# Mutating a minibinder against an SMI1/KNR4 family protein

The target was an SMI1/KNR4 family protein from Gimesia chilikensis, possibly a single domain of it. The binding site spanned its N-terminal helix, a second helical patch, and neighboring strands and loops. Every structure and outcome here came from computer prediction, with no experiment to confirm it.

Target sequence: MTDNFDYEGYRRTHRAQLQEKFRSPDFAAFAAYYGAKVPNGLKSLYECKDLLAQVTPVEITDARGILEIRGFFPLTQEWIQANSCYHGKYFCFGSGLEVESFLISISRPERIFVDHNSDGTDIEEIPQMSFEKILNQTMKLCQQL

Starting binder sequence: MSEESKKLKEKLKEAKEIFYKNPTIENFEKALEAMAEFAKANPKNFKILKKSNDPKFKEMVDVFIILRFIEFFPLPL

Folding the sequences together gives this model.
């Protein structure tokens, strides 16, 4: 029976891999792909030392309800290329509880968007939300650990 | 559901049954790979994974969700 399978031990075994992917964010690859420097808020997120230990959700409120960020994607060349469905206009920094992707706009980097289907087809701005608010909530959670 | 998604769902079902009968790390990882293929085929397939009422499968999906940030299991982007 799978009741004895150590799911938490499996997660722990891979934690070091995740931490390593966050250790050296590839800002140069970002700038090369988007033709723009990394937005200051996004840079601050990836420079946060405690981001890699953060596995608890950050609660985000939008006009349609409460959304939770389940995790952040590391800033790697591979992940930047995976954003090709946004045609250079957005970068996905995080994922929610289901399939939704949380985006920052390259042209309006203080504003947060959600792609409900993670395929570029249902993108809308999350009102009353900003990357600064997400960063502050993330930093607070990291300090309490 | 598309023919590809149906085929991948059947592969996932088989991999899950193998893991349930013999819960090794190897069989678990094969089930994760089948989940990744199923989820990659269509955004709605990931919603199907998340909505399962099977408690055993929910534990597997929770691991799958977390691990996508390591290897970025192919979700539709």
């Amino acid at each position: 029976m799978t009741d004895n399978f150590d799911y938490e031990g499996y997660r722990r075994t891979h934690r070091a891999q995740l931490q390593e992917k966050f250790r050296s964010p590839d800002f140069a690859a970002f700038a090369a792909y988007y033709g723009a420097k990394v937005p200051n808020g996004l840079k601050s997120l990836y420079e946060c030392k405690d981001l890699l230990a953060q596995v608890t959700p950050v609660e985000i409120t939008d006009a349609r309800g409460i959304l939770e960020i389940r995790g952040f994607f590391p800033l790697t060349q591979e992940w930047i290329q995976a954003n090709s469905c946004y045609h250079g206009k957005y970068f996905c920094f995080g994922s929610g509880l289901e399939v939704e992707s949380f985006l920052i706009s390259i042209s309006r980097p203080e504003r947060i968007f959600v792609d409900h289907n993670s395929d570029g087809t249902d993108i809308e701005e999350i009102p009353q939300m900003s990357f600064e608010k997400i960063l502050n909530q993330t930093m607070k959670l990291c300090q309490q650990l | 559901m598309s023919e590809e998604s149906k085929k991948l769902k059947e592969k996932l079902k088989e991999a899950k049954e193998i893991f349930y009968k013999n819960p090794t790390i190897e069989n678990f990882e094969k089930a994760l790979e089948a989940m990744a293929e199923f989820a990659k085929a269509n955004p709605k397939n990931f919603k199907i994974l998340k909505k399962s009422n099977d408690p055993k499968f929910k534990e597997m999906v929770d691991v799958f969700i977390i691990l996508r940030f390591i290897e970025f299991f192919p979700l539709p982007l």

The binder was a helical protein of 77 residues. Its first two helices met the target around Phe5, Tyr7 and Tyr10, and its third reached the loop from Leu97 to Val99. Its fourth lay along the target's N-terminal helix, ending in a tail near the target's Trp79. Each variant was compared with the baseline, the best design up to that point.

## Variant 1: Lys6 and Leu77

Binder lysine 6 went to glutamate and leucine 77 to arginine. Lys6, in helix 1, had no stable contact, while Leu77, in the tail, had rested against the target's Trp79, Ala82, Tyr86 and Ser118.

The predicted call was reduced binding. Glu6 also made no lasting contact, and Arg77 only grazed the target's Cys85. Elsewhere, binder Asp62 gained a salt bridge to the target's Arg70 and binder Lys50 a hydrogen bond to the backbone of Glu98, but binder Phe46 and Ile66 each lost some packing. A charged side chain probably suited the tail's largely nonpolar patch poorly.

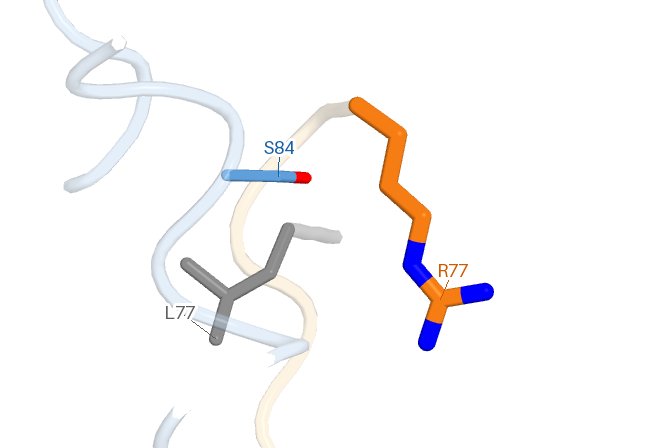
Leucine 77 to arginine near the target's Ser84, with the old binder overlaid on the new pose, the old side chain gray, the new one orange and target residues blue. In every panel, a dashed line is a polar contact in that particular model; the text goes by what most predictions agree on, which may be fewer bonds.

## Variant 2: Phe19 and Glu29

The binder was altered by phenylalanine 19 to tyrosine and glutamate 29 to glutamine. Phe19, in helix 1, had touched the target's Thr2 and Phe5. Glu29, in helix 2, had packed and hydrogen bonded with the target's Tyr10.

Its predicted grip loosened sharply, and no reliable pose emerged. Both changes were chemically modest, a hydroxyl added and a charge removed, and the original contacts did not explain so large a drop.

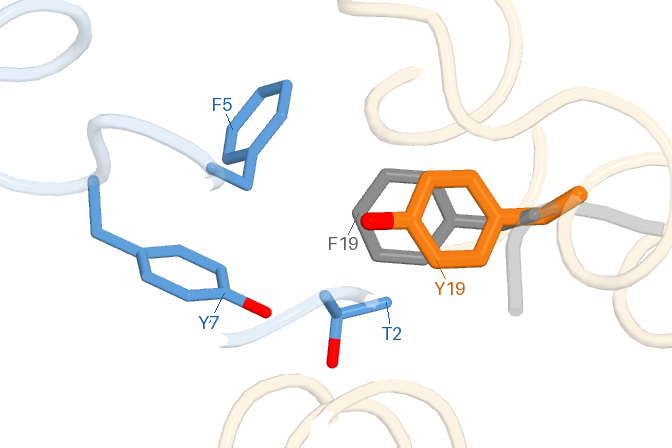
Phenylalanine 19 to tyrosine, overlaid on the baseline pose by the target's Thr2, Phe5 and Tyr7.

## Variant 3: Lys56 and Met60

In binder helix 4, lysine 56 became arginine and methionine 60 became asparagine. Lys56 had brushed the target's Thr2 and Tyr7, and Met60 had leaned on Tyr7.

Following these mutations, the modelled complex was far less stable, its arrangement uncertain. Short, polar asparagine may have covered the aromatic ring less well than methionine, though its effect could not be separated from the arginine's.

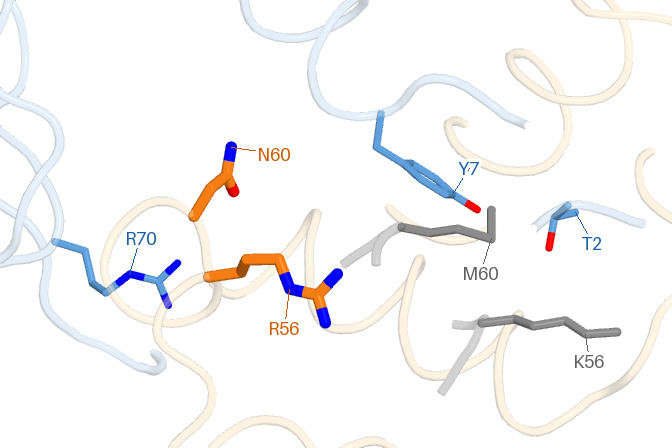
Lysine 56 to arginine and methionine 60 to asparagine, overlaid near the target's Thr2, Tyr7 and Arg70.

## Variant 4: Glu29 and Phe69

Here binder glutamate 29 went to alanine and phenylalanine 69 to tryptophan. Glu29 had hydrogen bonded to the target's Tyr10. Phe69, in helix 4, had nestled against the target's Gly71, Phe72, Phe73 and Ser95.

The pair was expected to lower affinity greatly, and the binder could not be placed with confidence. Tryptophan's double ring may have been too bulky for that recess, although the alanine's share was unknown.

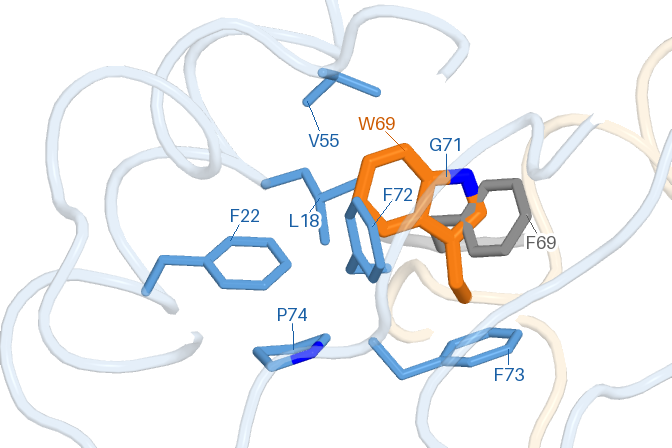
Phenylalanine 69 to tryptophan among target residues including Leu18, Gly71, Phe72 and Phe73.

## Variant 5: Phe28 and Ile70

This variant changed binder phenylalanine 28 to leucine and isoleucine 70 to aspartate. Phe28, in helix 2, had met the target's Phe5, Tyr7 and Tyr10. Ile70, in helix 4, had lain against the target's His14, Gln17 and Leu18, with a backbone hydrogen bond to Lys21.

The prediction was much weaker binding, without a trustworthy pose. Leucine gave up an aromatic ring, and aspartate put a charge where a hydrophobic side chain had been. Either could have been costly.

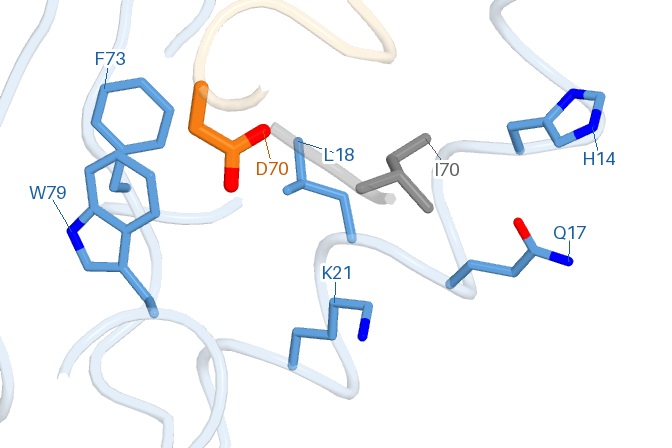
Isoleucine 70 to aspartate, overlaid beside the target's His14, Gln17, Leu18 and Lys21.

## Variant 6: Phe19 and Lys50

The binder took phenylalanine 19 to glycine and lysine 50 to arginine. Phe19 had covered the target's Thr2 and Phe5. Lys50, in helix 3, had touched the target's Leu97 and sat close to the like charge of Arg70.

Its modelled hold became far looser, with no settled position. Glycine removed a side chain and tends to destabilize helices, while arginine presumably left the charge repulsion in place.

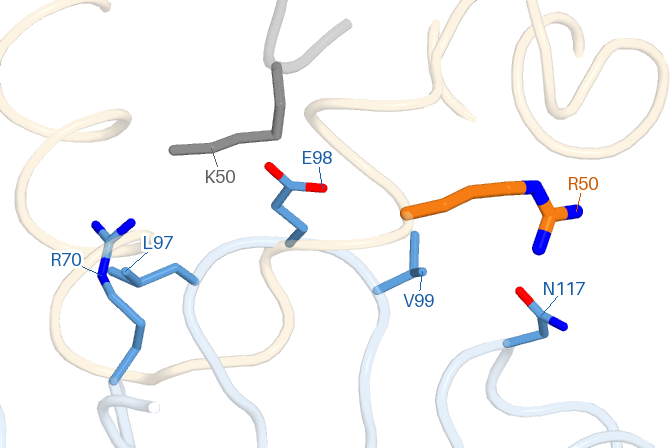
Lysine 50 to arginine, overlaid near the target's Arg70, Leu97, Glu98 and Val99.

## Variant 7: Phe19 and Pro43

Binder phenylalanine 19 became methionine and proline 43 became asparagine. Phe19 had sat against the target's Thr2 and Phe5, whereas Pro43, in helix 3, had only skimmed the target's Val99 and Asn117.

With these changes, the complex was predicted to be much less stable, and its geometry was unclear. Flexible methionine may have been a poor substitute for a flat ring, and losing proline may have relaxed the local backbone.

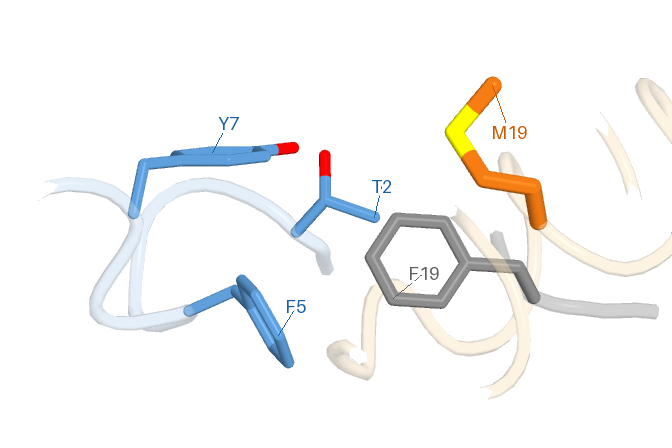
Phenylalanine 19 to methionine, overlaid next to the target's Thr2, Phe5 and Tyr7.

## Variant 8: Tyr20 and Phe72

The mutations were binder tyrosine 20 to aspartate and phenylalanine 72 to histidine. Tyr20, in helix 1, had touched the target's Thr2. Phe72, in the tail, had packed against the target's Glu78 and Trp79.

Affinity was expected to fall. Neither new residue held a consistent contact, and binder Met60 came away from the target's Tyr7. The smaller, more polar replacements apparently could not maintain the packing.

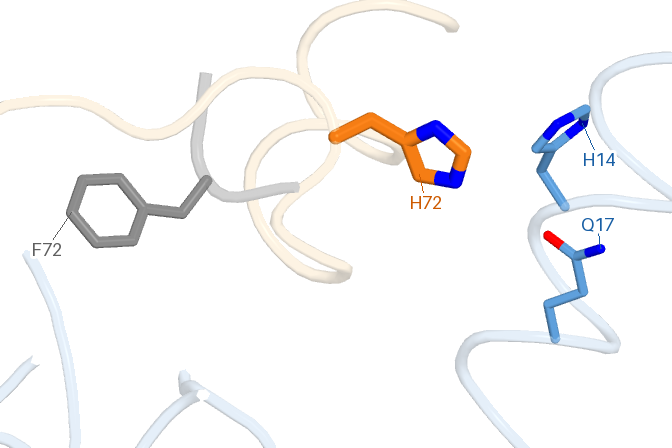
Phenylalanine 72 to histidine near the target's His14 and Gln17, with the old binder overlaid on the new pose.

## Variant 9: Phe28 and Glu59

Binder phenylalanine 28 was changed to tryptophan and glutamate 59 to arginine. Phe28 had faced the target's Phe5, Tyr7 and Tyr10, and Glu59, in helix 4, had also touched Tyr7.

The computed verdict was a steep loss of binding, with no dependable pose. Tryptophan may have crowded the aromatic cluster, or the reversed charge may have been unwelcome near the target's Arg11.

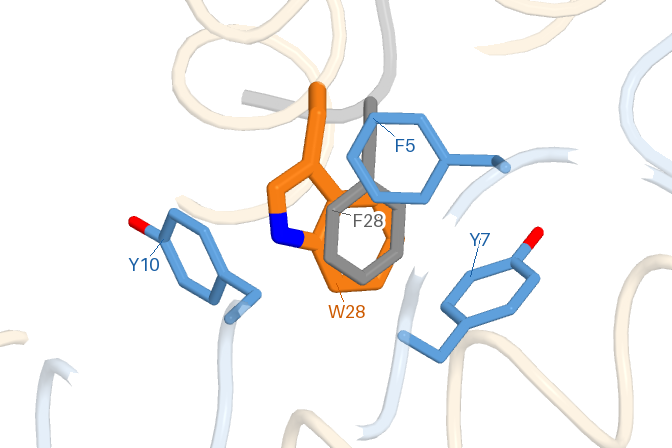
Phenylalanine 28 to tryptophan by the target's Phe5, Tyr7 and Tyr10.

## Variant 10: Phe19 and Phe69

The binder was altered by phenylalanine 19 to glycine and phenylalanine 69 to serine. The first ring had contacted the target's Thr2 and Phe5, the second its Gly71, Phe72, Phe73 and Ser95.

The predicted grip slackened greatly, leaving the placement in doubt. Removing both rings probably stripped hydrophobic packing from two separate parts of the interface.

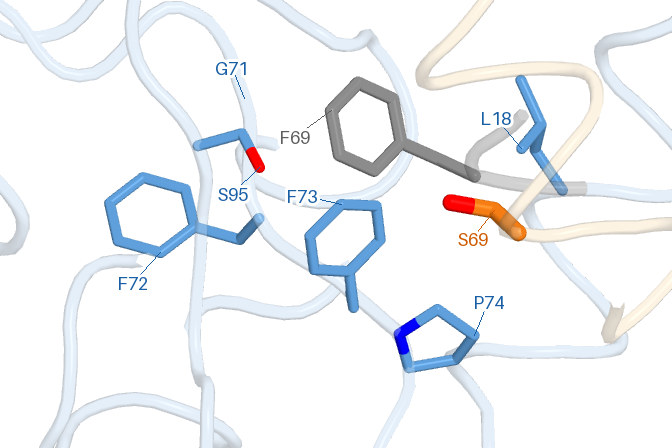
Phenylalanine 69 to serine amid target residues including Gly71, Phe72, Phe73 and Ser95.

## Variant 11: Tyr20 and Glu59

Binder tyrosine 20, which had rested on the target's Thr2, went to asparagine. Glutamate 59, which had rested on the target's Tyr7, went to isoleucine.

Afterward the modelled complex was far less stable and had no convincing arrangement. Asparagine may have been too short to reach Thr2, and isoleucine removed a negative charge near the target's Arg11.

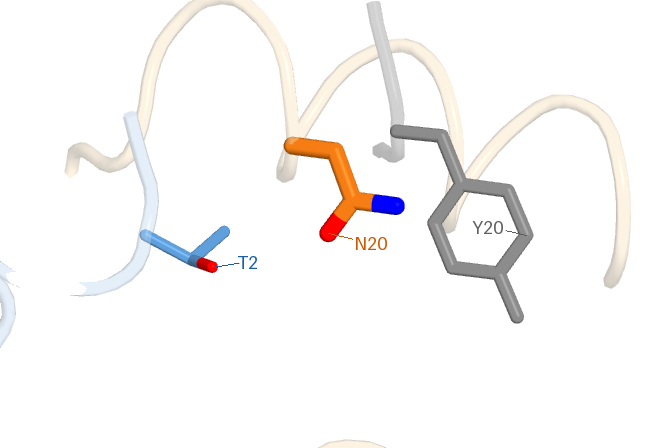
Tyrosine 20 to asparagine beside the target's Thr2.

## Variant 12: Phe19 and Lys56

Binder phenylalanine 19 again became methionine, now with lysine 56 to alanine. Phe19 had packed against the target's Thr2 and Phe5, while Lys56 had made glancing contact with Thr2 and Tyr7.

These mutations were expected to cut affinity heavily, and the pose was unresolved. Every variant replacing Phe19 had now fared much worse, suggesting that its plain ring mattered, though it was never mutated alone.

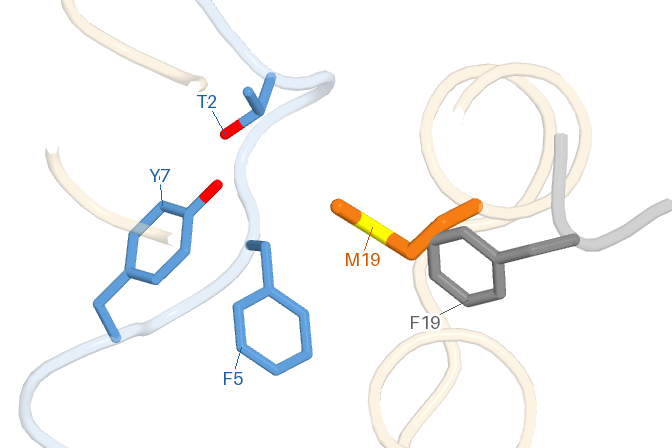
Phenylalanine 19 to methionine with the target's Thr2, Phe5 and Tyr7.

## Variant 13: Tyr20 and Phe72

This time binder tyrosine 20 went to isoleucine and phenylalanine 72 to tyrosine. Tyr20 had met the target's Thr2, and Phe72 its Glu78 and Trp79.

The predicted call was weaker binding, with an uncertain pose. Position 20 may prefer an aromatic ring, or position 72 may dislike added polarity. Both readings also fitted variant 8.

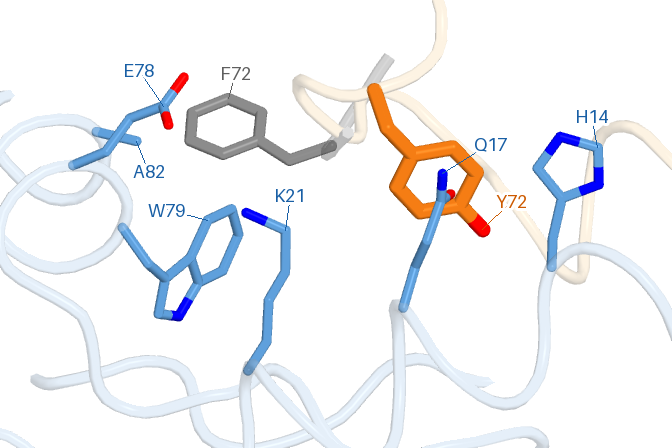
Phenylalanine 72 to tyrosine, overlaid near target residues including Lys21, Glu78 and Trp79.

## Variant 14: Phe28 and Pro76

The binder received phenylalanine 28 to glutamate and proline 76 to methionine. Phe28 had sat among the target's Phe5, Tyr7 and Tyr10. Pro76, in the tail, had lightly touched the target's Asn117, Ser118 and Asp119.

Its computed hold weakened drastically, and no pose was credible. Burying a charge among aromatic rings is usually costly, making Glu28 the likelier culprit.

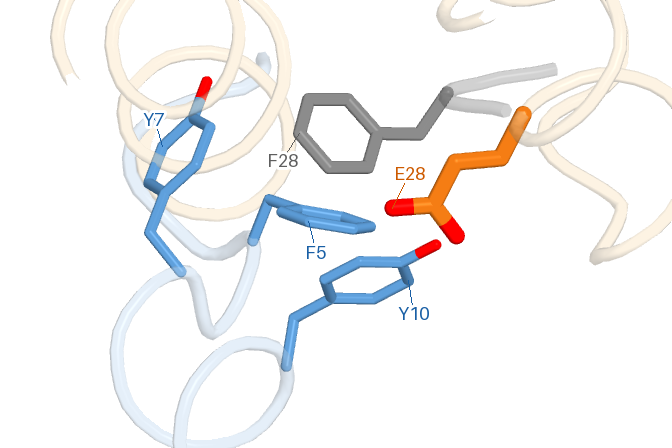
Phenylalanine 28 to glutamate, overlaid by the target's Phe5, Tyr7 and Tyr10.

## Variant 15: Lys50 and Phe69

Binder lysine 50 and phenylalanine 69 both became tyrosine. Lys50 had touched the target's Leu97, near the positive Arg70. Phe69 had lain against the target's Gly71, Phe72, Phe73 and Ser95.

Following these mutations, the complex was predicted to be more stable, and this became the baseline. Tyr50 stayed on Leu97 and hydrogen bonded to Arg70. Tyr69 packed against the target's Leu18, Gly71, Phe72 and Phe73, and hydrogen bonded to Ser95 and the Gly71 backbone. Binder Ile66 reached the target's Arg15, while binder Met60 left Tyr7 and binder Leu77 left Ala82.

Relieving a charge repulsion and adding a hydroxyl with ready partners were both plausible causes, and neither was tested separately.

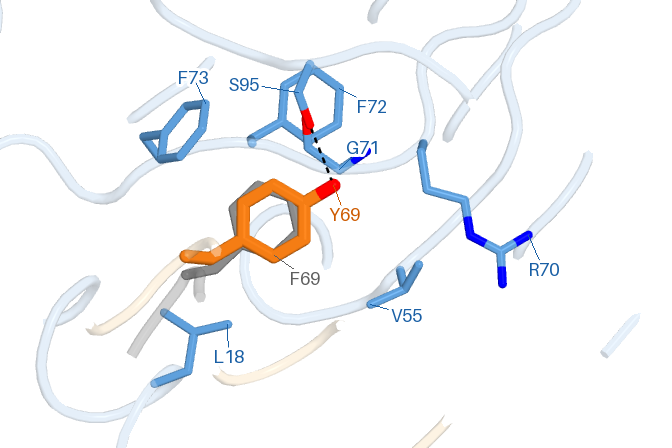
Phenylalanine 69 to tyrosine among target residues including Leu18, Gly71, Phe73 and Ser95.

## Variant 16: Ile25 and Pro43

On the new baseline, binder isoleucine 25 went to leucine and proline 43 to tyrosine. Ile25, in helix 2, had just brushed the target's Phe5 and Tyr10, and Pro43 had packed against the target's Val99.

Affinity was expected to drop steeply, and the binder found no clear position. As in variant 7, losing proline may have unsettled helix 3, although the leucine could also have contributed.

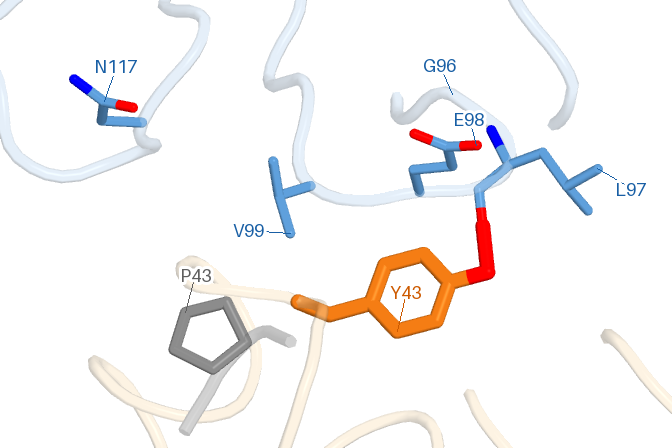
Proline 43 to tyrosine near the target's Glu98, Val99 and Asn117.

## Variant 17: Glu29 and Phe46

With Tyr50 and Tyr69 retained, binder glutamate 29 became arginine and phenylalanine 46 became tyrosine. Glu29 had packed and hydrogen bonded with the target's Tyr10. Phe46, in helix 3, had touched the target's Glu98.

The prediction was enhanced binding, and both mutations were kept. Arg29 only grazed Tyr10, so that hydrogen bond appeared dispensable. Tyr46 covered both Glu98 and Val99. The tail also shifted: binder Phe73 replaced binder Phe72 on the target's Glu78 and Trp79, and binder Pro74 joined it on Trp79. The broader loop contact or the rearranged tail may have helped, but neither mutation could be credited alone.

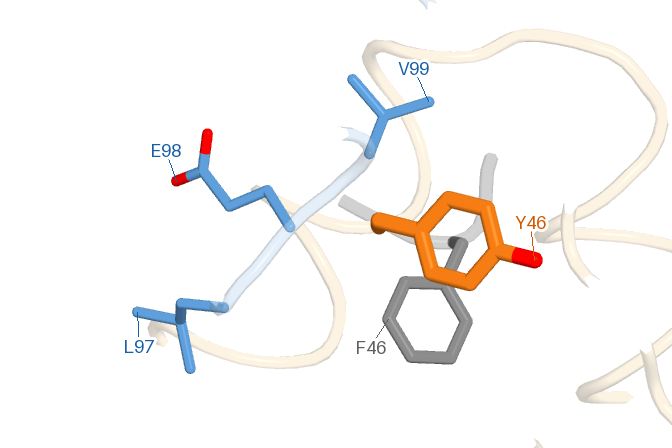
Phenylalanine 46 to tyrosine beside the target's Leu97, Glu98 and Val99.

## The resulting design

Variant 17 was the best overall, combining Arg29, Tyr46, Tyr50 and Tyr69. It was predicted to bind far better than the starting design, with a confidently modelled interface.

Final binder sequence: MSEESKKLKEKLKEAKEIFYKNPTIENFRKALEAMAEFAKANPKNYKILYKSNDPKFKEMVDVFIILRYIEFFPLPL

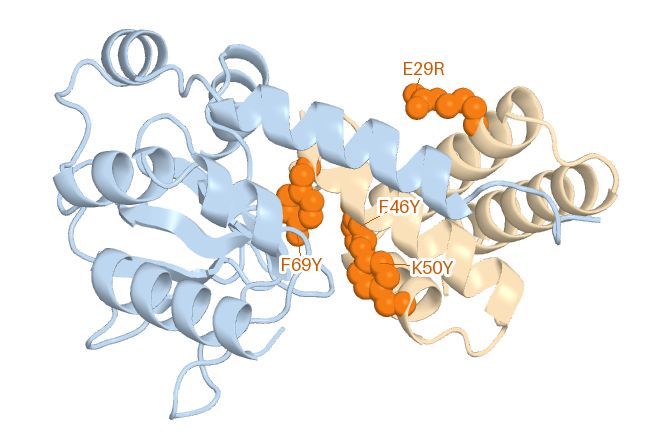
The final complex, with the target pale blue, the binder pale orange and side chains that differ from the start as orange spheres.

## What this target wants

All mutations came in pairs, so preferences at single positions remained inferences. The predictions favored phenylalanine at binder positions 19 and 28, against the target's Phe5, Tyr7 and Tyr10, with binder Tyr20 on Thr2. Along the target's N-terminal helix, they favored hydrophobic side chains at binder positions 63, 66, 67 and 70, plus Glu59, which ended in a salt bridge with the target's Arg11.

At binder position 69, they favored tyrosine, whose ring filled the recess while its hydroxyl could hydrogen bond. Against the target's loop from Leu97 to Val99, they favored binder Pro43 and tyrosines at 46 and 50, although Tyr50's hydrogen bond to Arg70 did not persist in the final model. Around the target's Trp79, they favored a nonpolar tail.

The predictions argued against shrinking or enlarging the phenylalanines at binder positions 19 and 28, using serine or tryptophan at 69, keeping a positive charge at 50, and putting charges at the hydrophobic positions 28, 70 and 77.